The surface this nanobody covered on its target, an IraD/Gp25-like domain-containing protein, was one face of a helix and the strand beside it. Small hydrophobic side chains filled the middle of the patch, with charged ones around the rim. All structures and binding effects described here were computed, and none was measured.

Target sequence: MVTIKDPIIEIEAGTALDSTAKEVYRNLQVLYNTVAGEQALDRDFGIDASILDHPQENAKVLLVAEYVRKTERYEPRASVARVEWTAGQSQDGTMTPKVVIELV

Starting nanobody: EVQLVESGGGVVQPGGSLRLSCAASGFTFSRRSMYWYRQAAGIERELIAAILIEGNSEYVDSVKGRFTISRDNSENTMYLQMNSLRAEDTGLYYCARYNYNGDGPSLSKNIIWGQGTLVTVSS

Numbering runs sequentially along each chain rather than following an antibody scheme. Each trial was made on, and compared with, the working design, meaning the best one up to that point.

The N56G variant, set against the starting design, was a weaker predicted binder. Asn56, in CDR2, had rested against the target's Arg82 and hydrogen-bonded to the backbone of its Val83. Glycine has no side chain to do either job, which probably explained the loss, although the variant could not be placed reliably on the target.

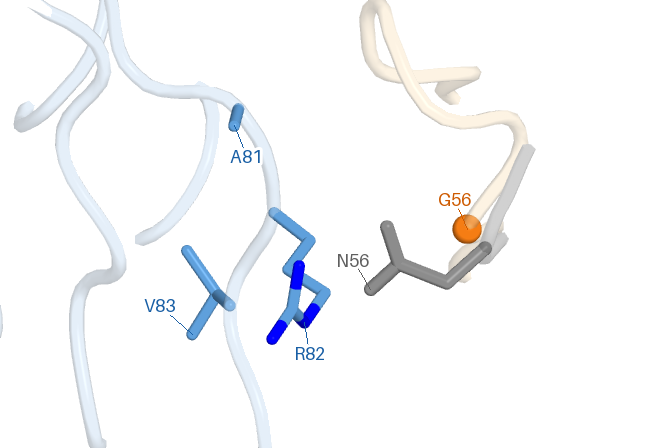
N56G beside target Ala81, Arg82 and Val83, with the old residue in gray, the new one in orange and the target's in blue. In every panel, a dashed line is a polar contact in that particular model; the description keeps to bonds found in a majority of the models.

There was reason to expect that E58D, Y59R and L107I together made binding much weaker. CDR2's Glu58 had lain against target Val61 and hydrogen-bonded to target Trp85, while the binder's Tyr59 and Leu107 only grazed the helix. A shorter aspartate may have fallen short of the tryptophan, but with simultaneous changes and no trustworthy model of the complex, the cause stayed open.

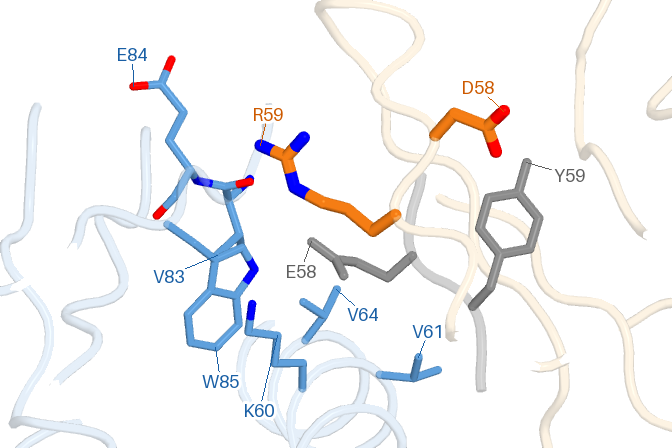
E58D and Y59R, overlaid on the earlier design's pose, near target Val61, Val64 and Trp85.

With N56E, predicted binding weakened, and the variant's position was uncertain. Unlike asparagine, a charged glutamate side chain cannot donate a hydrogen bond, and it is also longer. Taken with the glycine result, this suggested that a short amide suited the backbone of target Val83.

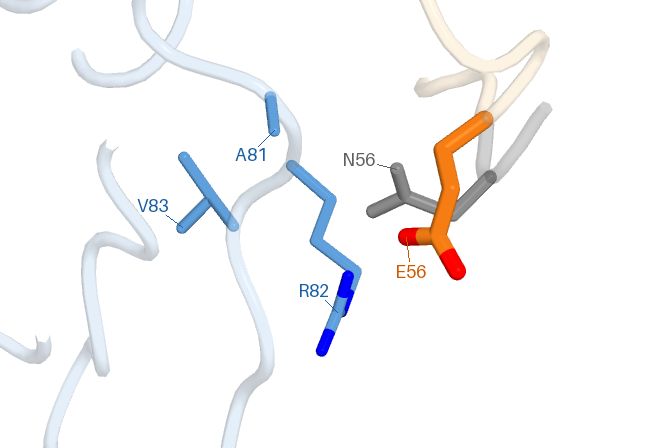
N56E next to target Ala81, Arg82 and Val83.

What L52W did to modelled binding was reduce it sharply. Leu52 of CDR2 had sat where the target's helix met its strand, touching Val64, Ala81 and Arg82. No dependable pose emerged for the variant, but a plausible reading was that the rigid indole ring was too large for that recess.

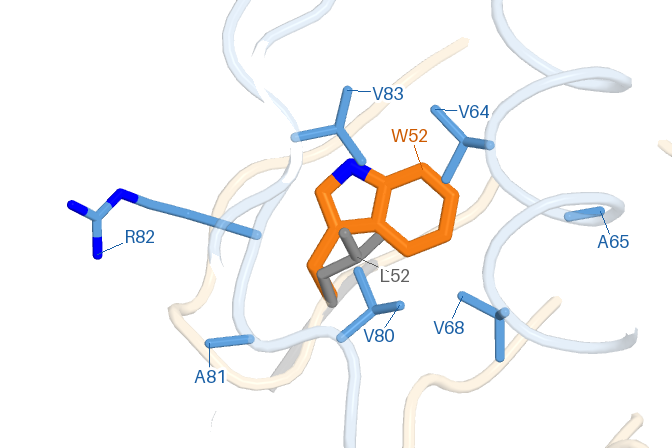
L52W, overlaid on the earlier design's pose, among target Val64, Val68, Ala81 and Arg82.

Next came E54F, and the result was a looser predicted binder. Glu54 in CDR2 had formed a salt bridge with target Arg82 and a main-chain hydrogen bond with target Ala81, while sitting near the like charge of target Glu12. Phenylalanine would remove both the attraction and the repulsion. Its contacts could not be established, but the salt bridge may have been worth more than the relief.

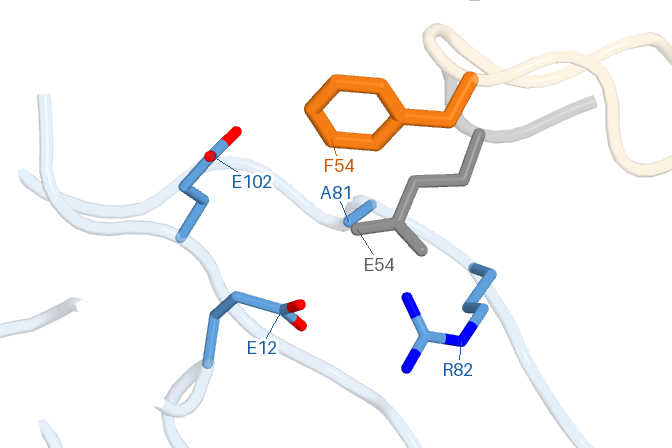
E54F with target Glu12, Ala81, Arg82 and Glu102.

Modelling suggested that, upon R31W, Y98H and Y100R, the binder lost affinity. Arg31 in CDR1 had paired with target Glu102. In CDR3, Tyr98 had covered target Ala65, Val68 and Arg69, and Tyr100 had brushed target Glu72. Losing the salt bridge or putting a smaller, more polar ring on the helix could each have hurt. The variant had no reliable pose, and the trial did not separate the changes.

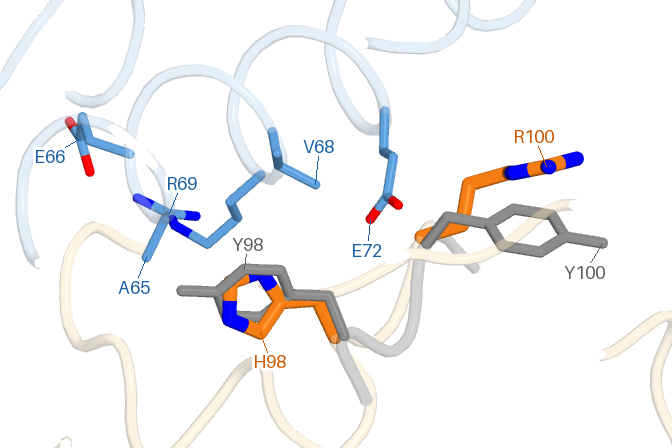
Y98H and Y100R along target Ala65, Val68, Arg69 and Glu72.

The I53L variant, compared with the working design, was predicted to bind more weakly. Ile53 of CDR2 had leaned on Val80 and Ala81 in the target's strand. Leucine has the same size and similar hydrophobicity but branches farther from the backbone, so shape was the likely issue, though the model was too uncertain to show it.

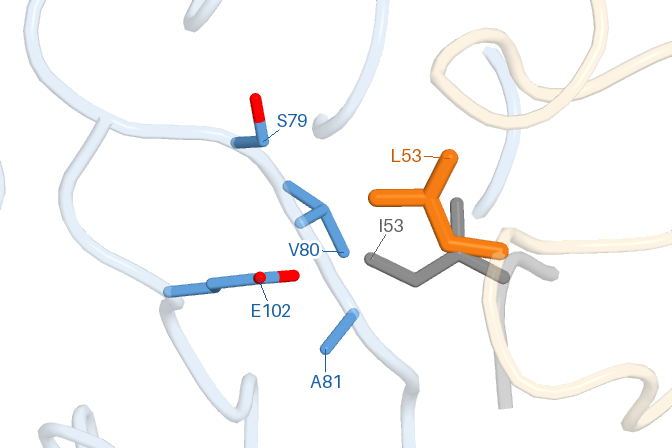
I53L beside target Ser79, Val80 and Ala81.

R32Y, Y59N and Y98Q together could be expected to make binding far weaker. They removed the CDR1 arginine that paired with target Glu72, the CDR3 ring that lay on the helix, and a CDR2 tyrosine at the fringe of the site. The variant found no convincing placement, and no single change could be blamed. The starting sequence remained the working design.

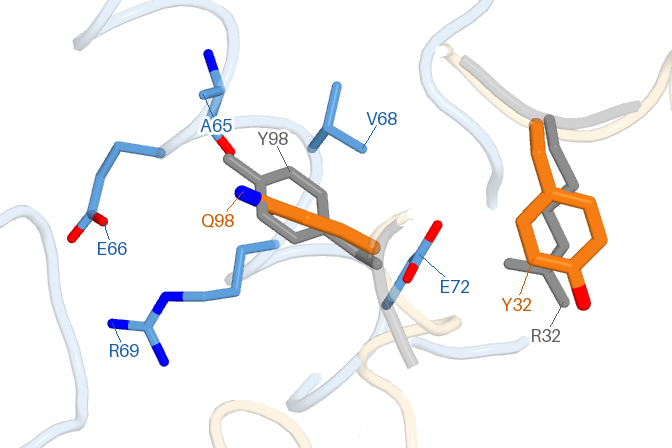
Y98Q and R32Y, overlaid on the earlier design's pose, near target Ala65, Val68, Arg69 and Glu72.

With Y98F, computed binding improved, and the change was carried forward. The binder's Phe98 kept the tyrosine's contacts with target Ala65, Val68 and Arg69 and gave up its hydrogen bond to the Ala65 backbone. A carbonyl within a helix usually has a hydrogen-bond partner already, so the hydroxyl may have earned too little to repay the cost of taking it out of water.

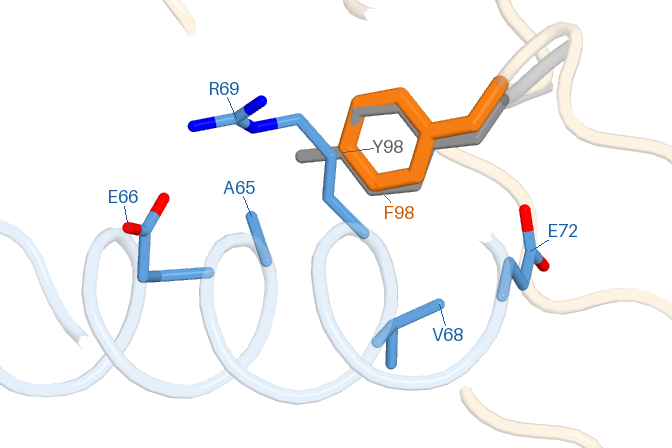
Y98F against target Ala65, Val68 and Arg69.

The predicted effect of Y100R alone was to improve binding, so it joined the working design. In the Phe98 background, the binder's Tyr100 had touched target Glu72 and Arg73, whereas arginine touched Glu72 and Pro76. A positive side chain beside that glutamate plausibly helped, although no salt bridge appeared. The same change had been part of a losing trio earlier, a reminder that a group's result says little about each member.

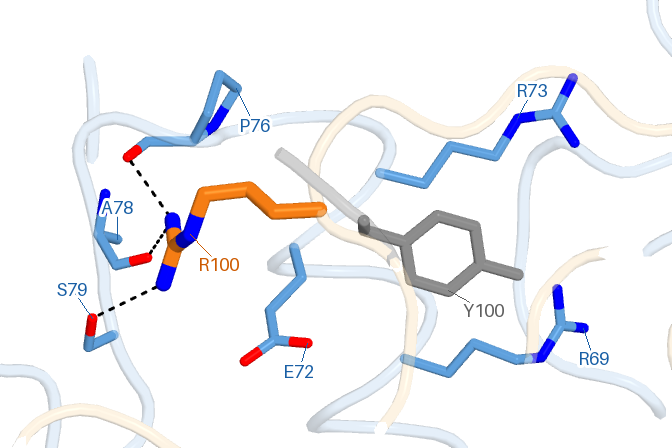
Y100R near target Glu72, Arg73 and Pro76.

When S33A was evaluated, the binder came out about as tight as the working design in the prediction, and the change was not kept. Ser33 in CDR1 had rested on target Val68, while alanine only skimmed target Val68 and Glu72. The serine hydroxyl apparently contributed little.

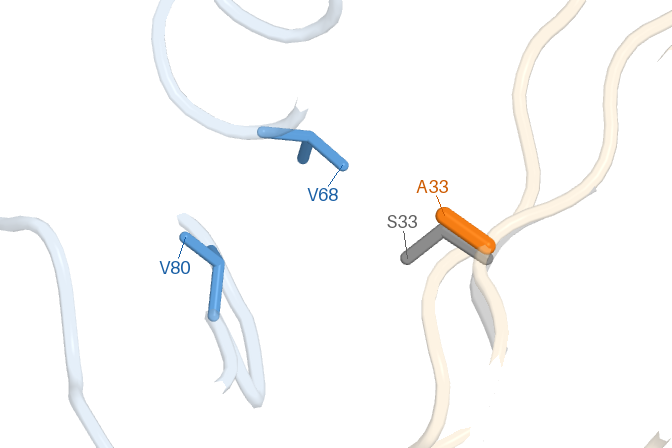
S33A with target Val68 and Val80.

Modelling indicated that L52I, Y59R and D103Q together cost the binder a great deal of affinity. Its Ile52 still met target Val64 and Arg82 but traded Ala81 for Val80 and Val83. Elsewhere, the binder's Phe98 lost target Val68, and its Glu54 came near the like charge of target Glu102. Binder position 59 stayed marginal, and position 103 lost a faint contact with target Arg73. Different branching at 52 may have shifted the fit, but that change was never tested alone.

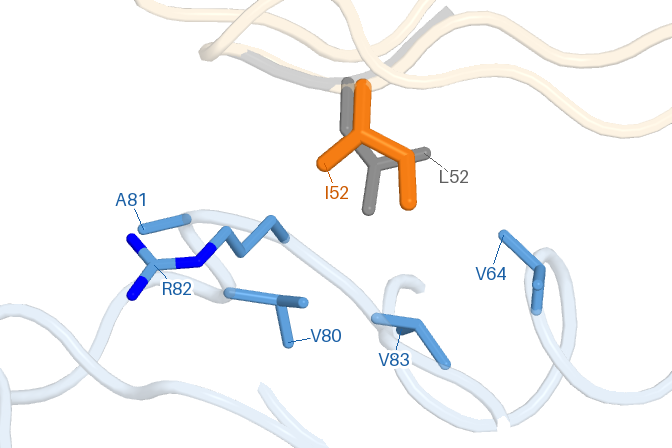
L52I among target Val64, Val80, Ala81, Arg82 and Val83.

The I111M variant, set against the working design, was an equivalent binder by prediction and was not adopted. Neither side chain at this CDR3 position held a steady contact with the target. The binder's Leu107 gained target Leu62 and Ala65 while its Arg100 eased off target Glu72, with no evident net effect.

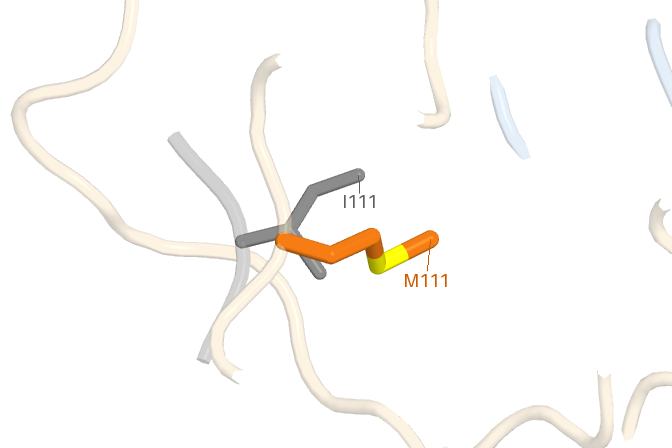
I111M, with no target residue near enough to draw.

There were grounds to expect that I53S made binding much weaker. The binder's Ile53 had pressed against target Ala81, whereas serine hardly reached it or Val80. The main-chain hydrogen bond between binder Glu54 and target Ala81 also disappeared. Since leucine had fallen short too, isoleucine's particular hydrophobic shape seemed to help hold CDR2 against the strand.

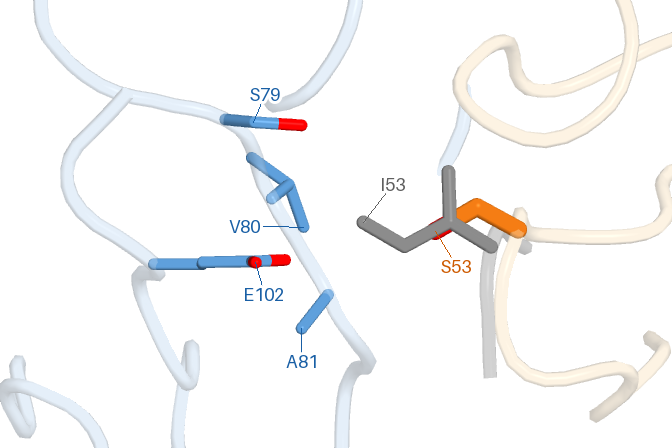
I53S beside target Ser79, Val80 and Ala81.

With Y35H, predicted binding held steady, and the working design kept its tyrosine. Both rings at this CDR1 position touched target Ala65, so the smaller one appeared sufficient for that contact.

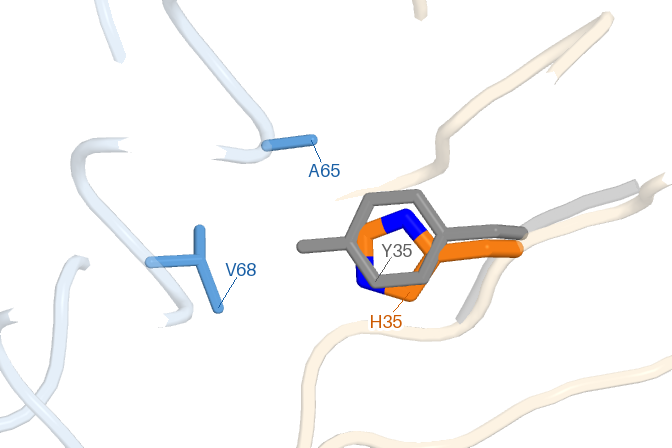
Y35H next to target Ala65 and Val68.

What E54D, P105S and I111M did to modelled binding was improve it, and all three were carried forward. The binder's Asp54 kept the main-chain bond to target Ala81 and the salt bridge to target Arg82, now also nestling against that arginine, and it was no longer close to target Glu12. Binder Leu52 gained target Val68, and the backbone of binder Asp103 hydrogen-bonded to target Arg73. CDR3 positions 105 and 111 had no lasting target contact before or after. A shorter acid that kept the attraction and shed the repulsion was an appealing explanation, but an effect on the shape of CDR3 could not be excluded.

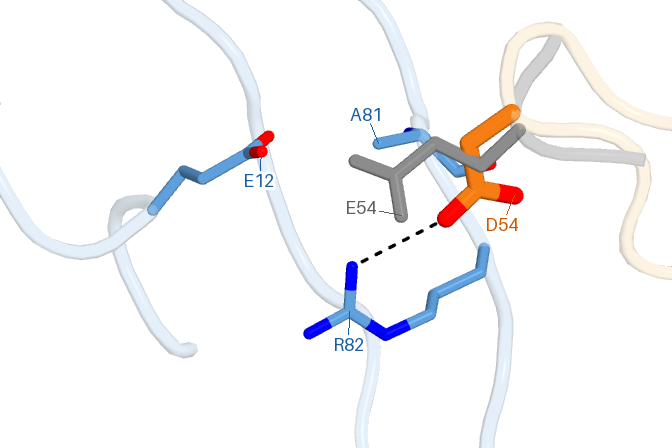
E54D with target Glu12, Ala81 and Arg82.

R100Y, D103Y and G104S were evaluated together, giving a looser predicted binder than the working design. The binder's Tyr100 still touched target Glu72 but lacked arginine's hydrogen bond to its backbone. Binder Tyr103 lay against target Arg73, yet the main-chain bonds from binder positions 102 and 103 to that arginine were gone, as was the contact of binder Asn110 with target Arg69. The changes together probably disturbed a loop shape that presented backbone groups to the end of the helix.

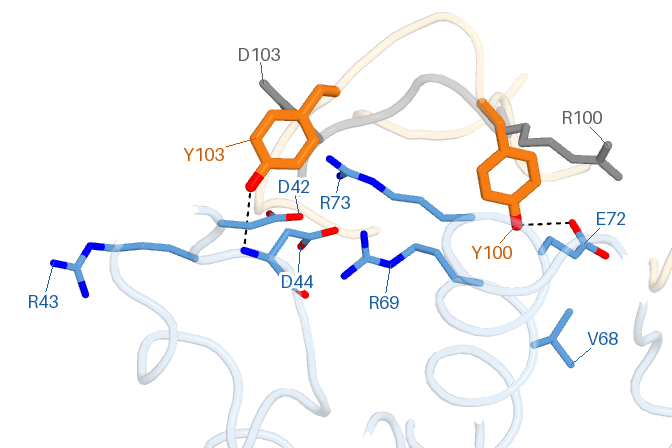
R100Y and D103Y near target Asp44, Arg69, Glu72 and Arg73.

Modelling suggested that, upon L52N, the binder lost much of its affinity. Its Leu52 had spanned target Val64, Val68, Ala81 and Arg82, and asparagine retained only Arg82. The binder's Asp54 also stopped leaning on target Ala81, and new helix contacts from binder Ser33 and Leu107 did not compensate. Asparagine is roughly leucine's shape, so the likely problem was a polar amide in a hydrophobic recess.

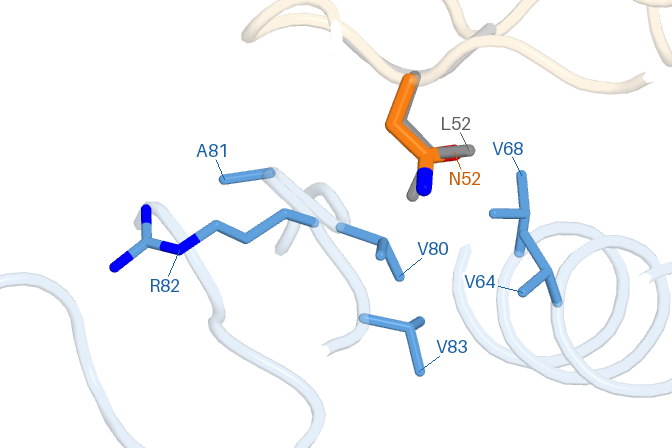
L52N among target Val64, Val68, Ala81 and Arg82.

The best design of the series carried E54D, Y98F, Y100R, P105S and I111M. It was predicted to bind far better than the start, with a confidently modelled interface.

Its sequence: EVQLVESGGGVVQPGGSLRLSCAASGFTFSRRSMYWYRQAAGIERELIAAILIDGNSEYVDSVKGRFTISRDNSENTMYLQMNSLRAEDTGLYYCARFNRNGDGSSLSKNMIWGQGTLVTVSS

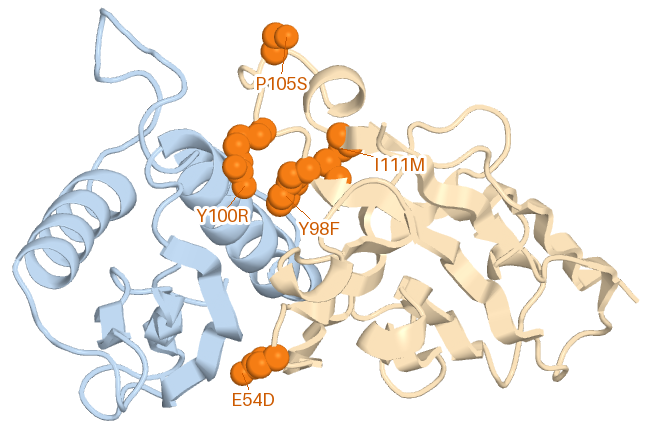
The whole final complex, with the target in pale blue, the binder in pale orange and the side chains that differ from the start as orange spheres.

Along the target's strand, the predictions favored a closely fitted CDR2: leucine at 52 for the hydrophobic recess, isoleucine at 53 against target Val80 and Ala81, an acid at 54 for target Arg82 (aspartate in the best design), and asparagine at 56 for the backbone of target Val83. Along the helix, they favored phenylalanine at binder position 98 and arginine at 100. The best design also kept Arg32 paired with target Glu72, Glu58 bonded to target Trp85, and the CDR3 backbone bonded to target Arg73, though these were probed only in combined changes. Framework residues Leu47, Val60 and Asp61 covered the other end of the helix and went untested.

The predictions argued against a bulky or polar residue at binder position 52, a reshaped or small polar one at 53, a hydrophobic ring in place of the acid at 54, and glycine or glutamate at 56. Binder Tyr59 deserved caution, since every combination that replaced it fared much worse despite its slight contacts. Positions 33, 35 and 111 tolerated the changes tried and looked like the safer places to vary.